Nanobody mutations at the surface of a DUF4625 protein

The nanobody studied here covers a patch of beta strands and adjoining loops on its target, a DUF4625 domain-containing protein from Bacteroidota. The patch offers aliphatic and aromatic side chains, polar groups, and exposed backbone that can form hydrogen bonds. Every structure and every effect on binding below is computed rather than measured.

Target sequence: MKAVRMKAKLLIISTILLAVAACKKDTYTTKPQLTFKSVNGTSFGLNSAIIFSIEFTDKEGDIQDSIWVQKVTKTNGCTNFSDRVKIPSFTATNNLKGTFEIGYSTGNIPNSNYTVIPICSRTDTCFFRFWASDLAKNKSDTVVSPDIIIRR

Starting nanobody sequence: EVQLLESGGGEVQPGGSLRLSCAASGSTFALFAMSWYRQAPGKQREWVSTISFTGITEYAESVKGRFTISRDNAKNTLYLQMSSLRAEDTAVYYCARSGGVYIIGLTDPDYWGQGTLVTVKP

Computed backbone of the complex, before any changes:
Amino acid sequence: MKAVRMKAKLLIISTILLAVAACKKDTYTTKPQLTFKSVNGTSFGLNSAIIFSIEFTDKEGDIQDSIWVQKVTKTNGCTNFSDRVKIPSFTATNNLKGTFEIGYSTGNIPNSNYTVIPICSRTDTCFFRFWASDLAKNKSDTVVSPDIIIRR
Amino acid sequence: EVQLLESGGGEVQPGGSLRLSCAASGSTFALFAMSWYRQAPGKQREWVSTISFTGITEYAESVKGRFTISRDNAKNTLYLQMSSLRAEDTAVYYCARSGGVYIIGLTDPDYWGQGTLVTVKP
Repeated sequence: MKAVRMKAKLLIISTILLAVAACKKDTYTTKPQLTFKSVNGTSFGLNSAIIFSIEFTDKEGDIQDSIWVQKVTKTNGCTNFSDRVKIPSFTATNNLKGTFEIGYSTGNIPNSNYTVIPICSRTDTCFFRFWASDLAKNKSDTVVSPDIIIRR
Repeated sequence: EVQLLESGGGEVQPGGSLRLSCAASGSTFALFAMSWYRQAPGKQREWVSTISFTGITEYAESVKGRFTISRDNAKNTLYLQMSSLRAEDTAVYYCARSGGVYIIGLTDPDYWGQGTLVTVKP
């Protein structure tokens, strides 16, 4: 009877430790942190590229899901735009720091792979919001660009 | 089509210097981050340096202080000035261009040159 109780207690403790370790692994994953660094300009015509630099840190190095992007218009009659940008594969390390470069185009740019954003019929004053998610689905705080003017 | 053509490789003595160039065509060069990578015989390709679209530079620790990346957007040309060369710098050096989303030094670029060989003689 004593050996069965010890085995059962060891199994329960081992199960709790495994569950706590799994939860701690998930709950100890630090949220990715984003910092807005730069954009290549604040006023753009058609057929131009808007290119953002976003610095990031991630203590566990698992920022490998997505960057979410939202264009928010300040101009009546223009629309918002949302995008989910898959983060390219890379070898993760602890205490990871790096820089995303993310581009959008306002039309045709030859030999570009930038996503084309919908263009308003009017000059559009807008701004962009960014946040990231890691593999554990933790979200960063949202970072915001300066105002961007897309001229018509 | 995006084309990247490296030049400036060759043989050099330890402590010597070389300047690599990469001529880019088929795209708007100024809109993209540009990188140098290298691959020594029998080793994996490794990141050397990146210069962003805004001119911000990053370097691998093994080359920091000895190599300088630069770009001339008017000439669509990327450069790598290499100084204080060591035997372990012997490799094929590749010019590379980023895509629409990348992480400097961590994610692979979308376009590659054919490489230029740098040999540092013992």

Numbering runs sequentially along each chain and follows no antibody scheme. All mutations are in the nanobody. Each variant is built on and compared with the reference, the best design so far.

In the starting model, the nanobody's CDR3 loop pairs its backbone with the target strand carrying T99, E101 and G103. F53 in CDR2 rests beside it, while L31 and F32 in CDR1 reach the target's Y114.

How does F53W affect the thermodynamic favourability of binding?

Prediction: It goes down. Nanobody F53 lies against target N40, I51 and E101, but with tryptophan there, the complex cannot be modelled reliably. The larger ring may be too bulky for this spot. The starting design remains the reference.

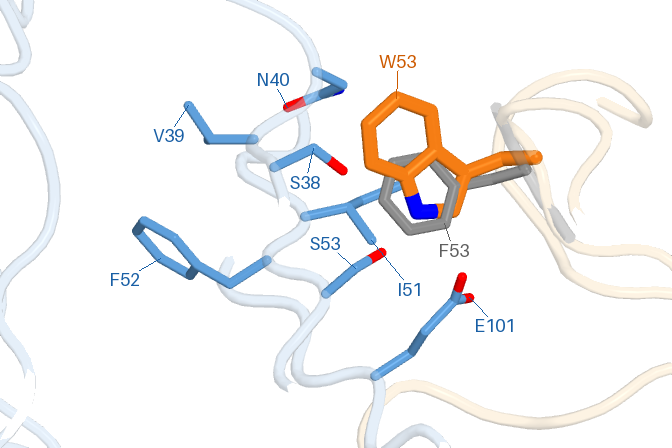
F53W is shown near target N40, I51 and E101, with the old side chain in gray, the new one in orange and target residues in blue. These views use one predicted model apiece and draw its polar contacts as dashes; the text counts only contacts that most of the models share.

Is the L106G variant worth synthesizing if the goal is tighter binding?

Prediction: No, it probably binds far worse. L106 in CDR3 touches the ring of target F90. Glycine removes that side chain and loosens the backbone, and no dependable binding arrangement emerges. In this particular sequence, the leucine may help hold the loop in place.

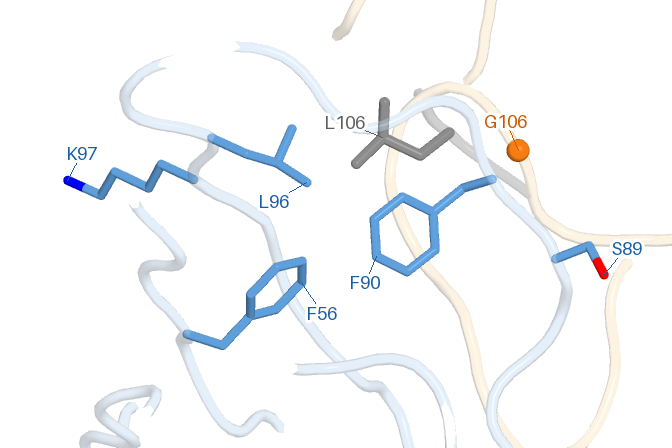
L106G is shown with target F56, F90 and L96.

Does G100P leave the nanobody's affinity intact?

Prediction: No, modelled affinity actually increases. Proline keeps this CDR3 position's backbone hydrogen bond to target G103 and trades one to target N113 for packing against N113 and Y114. Nanobody G26 also loses its backbone hydrogen bond to target N111. The ring's added surface and rigidity plausibly outweigh these losses. G100P is carried forward in the new reference.

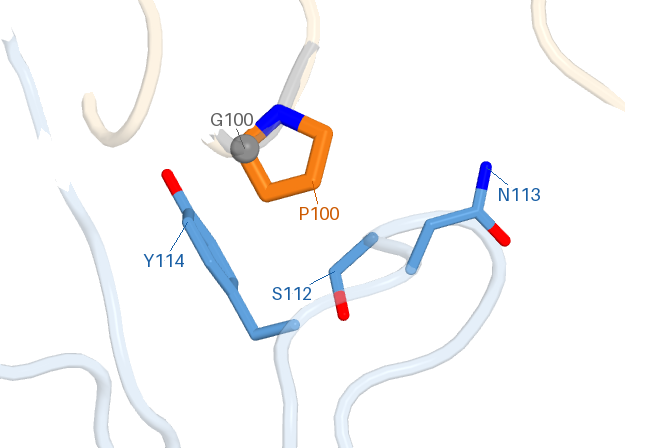
G100P is shown beside target S112, N113 and Y114.

What does R97T + Y102H do to the favourability of binding?

Prediction: It falls steeply. In the reference CDR3, R97 hydrogen-bonds to the backbone of target N111, and Y102 pairs backbone to backbone with target E101. The variant cannot be placed with confidence. Threonine lacks arginine's reach and histidine is smaller than tyrosine, so either could be responsible.

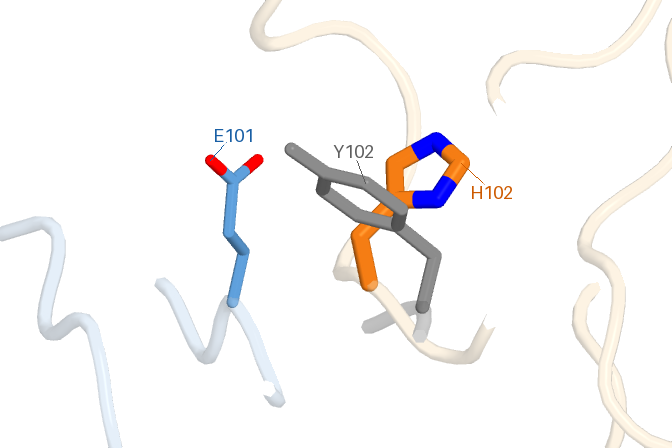
The Y102H mutation is shown with target E101.

Would L106R be worth making for tighter binding?

Prediction: No, it is expected to bind worse. Arginine lies against target F90 as leucine does, and nanobody G26 regains its hydrogen bond to target N111. The contacts show no obvious loss, though a flexible, charged side chain may be costly to hold on this nonpolar surface.

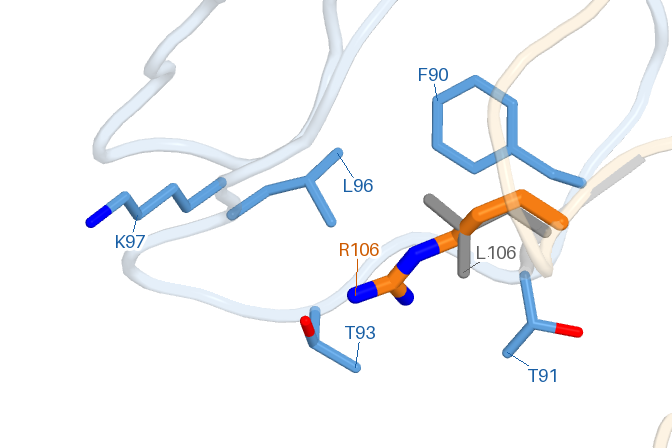
L106R is shown among target F90, T91, L96 and K97.

Is affinity preserved with R97S?

Prediction: No, computed affinity drops sharply. The arginine's hydrogen bond to the backbone of target N111 disappears, and serine finds no lasting partner. Nanobody F32 also loses contact with target S112 and Y114, as does nanobody F53 with target N40. This suggests that the long arginine helps position other parts of the interface.

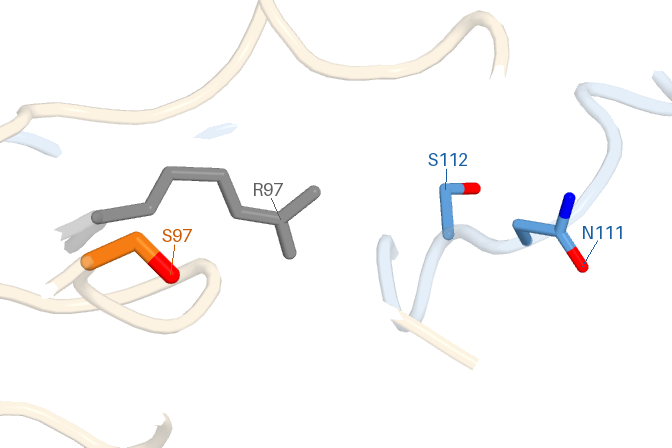
R97S is shown next to target N111 and S112.

How does the favourability of binding respond to I103L + L106S?

Prediction: It decreases. I103 in CDR3 nestles among target F56, F90 and F100. Leucine keeps those partners and adds target G98, while serine at nanobody position 106 gives up the contact with target F90. The bond from nanobody G26 to target N111 returns. Altered branching or lost packing could explain the decline, but the pair does not separate them.

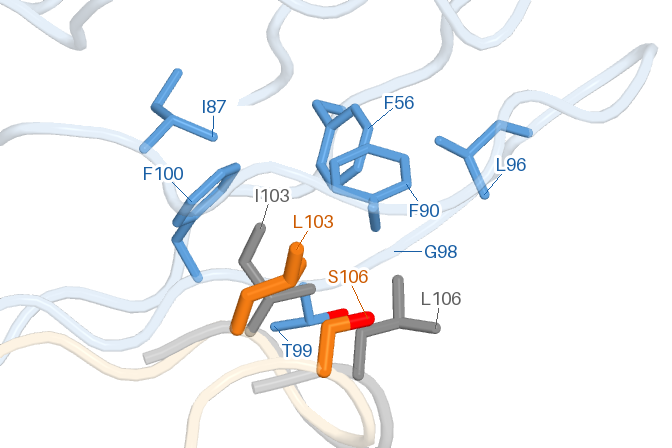
I103L + L106S is shown with target F56, F90, G98 and F100.

If tighter binding is the aim, does F32Y + T107G merit synthesis?

Prediction: No, weaker binding is expected. F32 in CDR1 contacts target S112 and Y114, and tyrosine stays against Y114 while hydrogen-bonding to S112. T107 in CDR3 rests on target P88 and F90, whereas glycine only grazes P88. Nanobody R97 also loses its bond to target N111. The new hydrogen bond apparently fails to offset these losses.

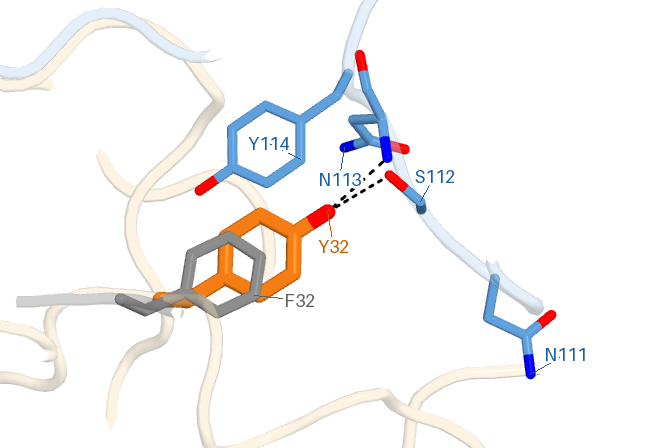
The F32Y mutation is shown near target N111, S112 and Y114.

Does F32E leave affinity as it is?

Prediction: No, modelled affinity drops. Where phenylalanine sits against target S112 and Y114, glutamate makes only glancing contact with target N111 and Y114. A carboxylate, which prefers water, is probably a poor substitute for an aromatic ring beside the target's tyrosine.

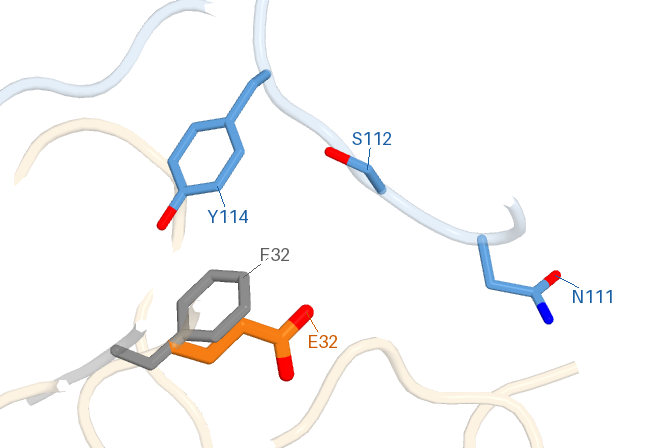
F32E is shown with target N111, S112 and Y114.

How is the favourability of binding affected by I103H + L106I?

Prediction: It goes down a long way. In the reference, both nanobody residues touch target F90, and I103 also reaches target F56 and F100. The variant yields no trustworthy complex. A polar histidine may suit this phenylalanine cluster poorly, although the changed branching at position 106 could contribute too.

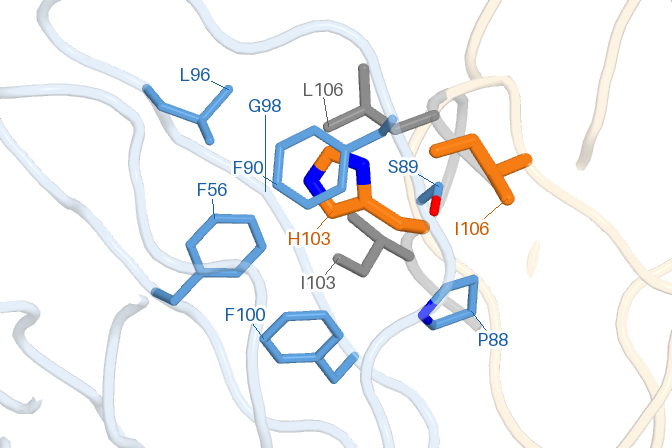
I103H + L106I is shown among target F56, P88, F90 and F100.

Is T28S + Y102W a worthwhile candidate for tighter binding?

Prediction: No, it probably binds much more weakly. Serine at CDR1 position 28 skims target I109, P110 and N111 just as threonine does, and tryptophan retains the tyrosine's backbone pairing with target E101. The contacts do not explain this large loss.

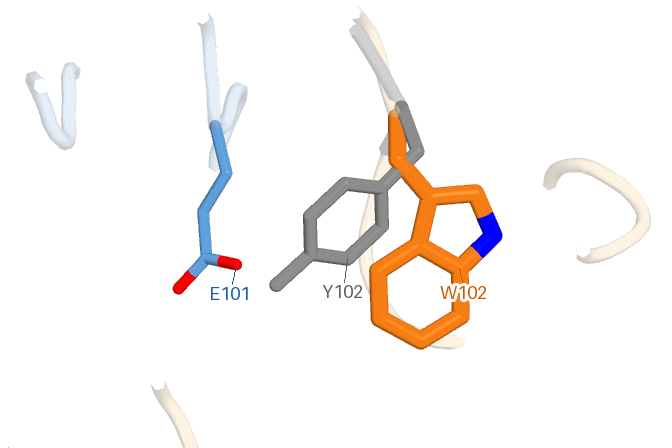
The Y102W mutation is shown beside target E101.

Does affinity stay intact with S27M?

Prediction: Yes, computed affinity is about the same. S27 in CDR1 only brushes target P110, and methionine makes no persistent contact, as might be expected at the rim of an interface. Nanobody G26 recovers its hydrogen bond to target N111 without evident net benefit. The reference still carries G100P alone.

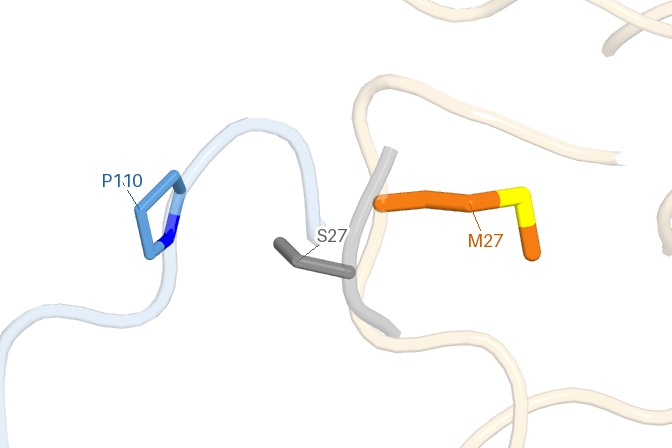
S27M is shown near target P110.

What happens to the favourability of binding with L31D?

Prediction: It declines. L31 in CDR1 lies against target A49, I51 and I109. Aspartate keeps only I51 of these, though its backbone still bonds to target Y114, and nanobody R97 loses its bond to target N111. A short, charged side chain seems ill matched to this hydrophobic patch.

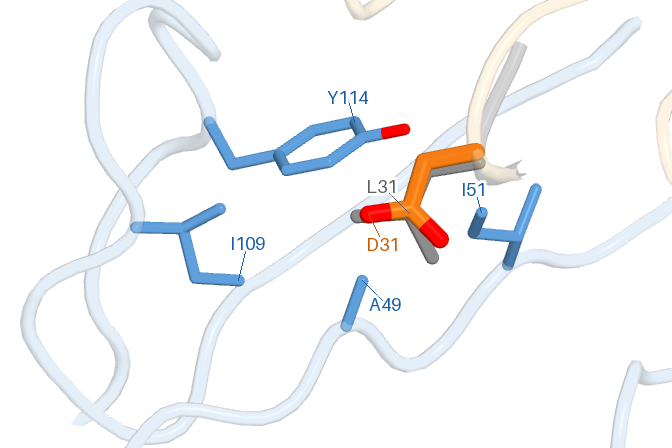
L31D is shown with target A49, I51, I109 and Y114.

Should T107I be synthesized in pursuit of tighter binding?

Prediction: No, far weaker binding is expected. The threonine sits on target P88 and F90, and with isoleucine the nanobody's placement becomes uncertain. Although those partners are nonpolar, the extra bulk or the missing hydroxyl may disturb CDR3 in this arrangement.

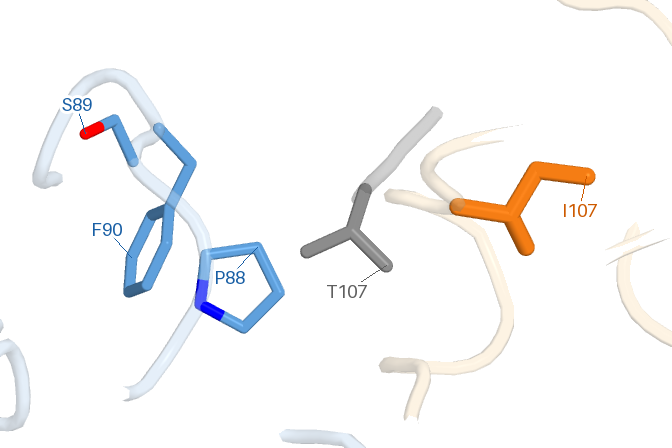
T107I is shown beside target P88, S89 and F90.

Does F53L + L106G leave affinity unchanged?

Prediction: No, modelled affinity rises greatly, and the nanobody shifts on the target. F53 in the reference contacts target N40, I51, F52 and E101. Leucine instead meets target I51, E101 and I102, and its backbone hydrogen-bonds to E101. Glycine at position 106 lets go of target F90 and has no stable contact.

Elsewhere, nanobody T54 gains a hydrogen bond to target E101. Nanobody L31 exchanges its contact with target I109 and its bond to target Y114 for packing against target G103 and Y104, and nanobody F32 leaves target S112.

A smaller residue in CDR2 and a more flexible CDR3 may together permit a better fit. L106G alone is strongly unfavourable in the starting model, so its effect seems to depend on context, and F53L is never tested alone. Both mutations join G100P in the new reference.

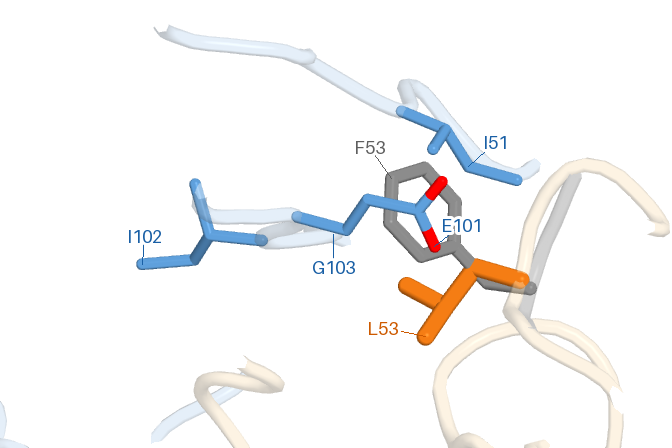
The F53L mutation is shown with target I51, E101, I102 and G103, with the old nanobody laid onto the new pose.

How does S27W + T107A change the favourability of binding?

Prediction: It goes down. Tryptophan replaces the serine's faint contact with target I109 by packing against target N111. Neither threonine nor alanine at position 107 holds a steady contact in the shifted arrangement, and nanobody L53 loses touch with target I102. A bulky group at the rim might displace the nanobody, or alanine might alter CDR3, but neither effect is isolated.

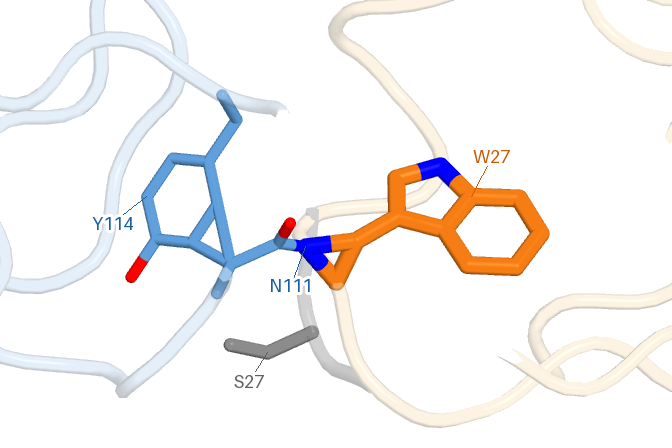
The S27W mutation is shown near target N111 and Y114, with the old nanobody laid onto the new pose.

Is Y102K worth making to tighten binding?

Prediction: No, it probably binds far worse. The tyrosine pairs through its backbone with target E101, and the lysine variant gives no reliable complex. Lysine could in principle make the same bond, so that contact does not explain the result. Tyrosine may instead help support the shape of CDR3.

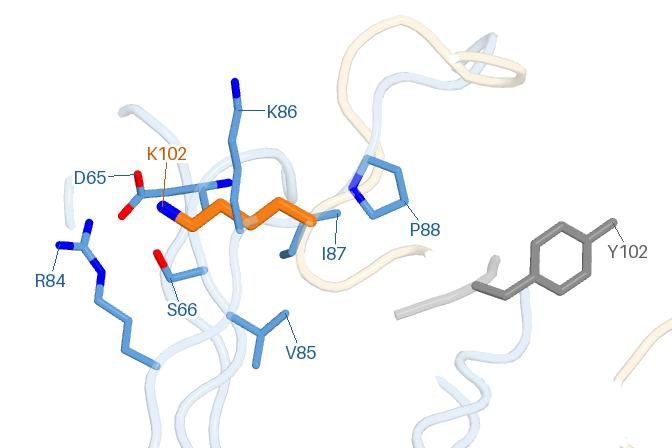
Y102K is shown with target D65, R84, V85 and K86, with the variant laid onto the earlier design's pose.

The best design overall carries F53L + G100P + L106G. It is predicted to bind far better than the start, and its interface is modelled with confidence.

Final nanobody sequence: EVQLLESGGGEVQPGGSLRLSCAASGSTFALFAMSWYRQAPGKQREWVSTISLTGITEYAESVKGRFTISRDNAKNTLYLQMSSLRAEDTAVYYCARSGPVYIIGGTDPDYWGQGTLVTVKP

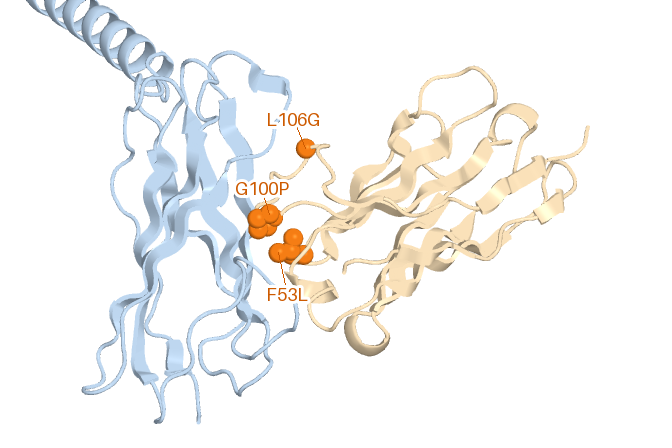
The whole final complex is shown with the target in pale blue, the nanobody in pale orange and the side chains that differ from the start as orange spheres.

For this target, the predictions favour a CDR3 that combines backbone pairing with hydrophobic packing. Nanobody Y102 and I104 pair with target E101 and T99, nanobody V101 covers target V85, P88, F100 and I102, and nanobody I103 sits among target F56, F90 and F100. Proline is preferred to glycine at nanobody position 100, where it ends up against target V85 and Y114, and nanobody D108 bonds to the backbone of target S89.

Around that core, the models favour a hydrophobic residue at nanobody position 31, an aromatic one at 32 and arginine at 97. Leucine at 53 is favoured together with glycine at 106, in an arrangement where nanobody S52, T54 and the backbone of L53 all hydrogen-bond to target E101. The predictions argue against acidic residues at nanobody positions 31 and 32, tryptophan at 53, a short side chain at 97 and replacement of Y102. They also disfavour isoleucine at 107, and glycine or arginine at 106, at least in the F53-bearing designs where these are tested.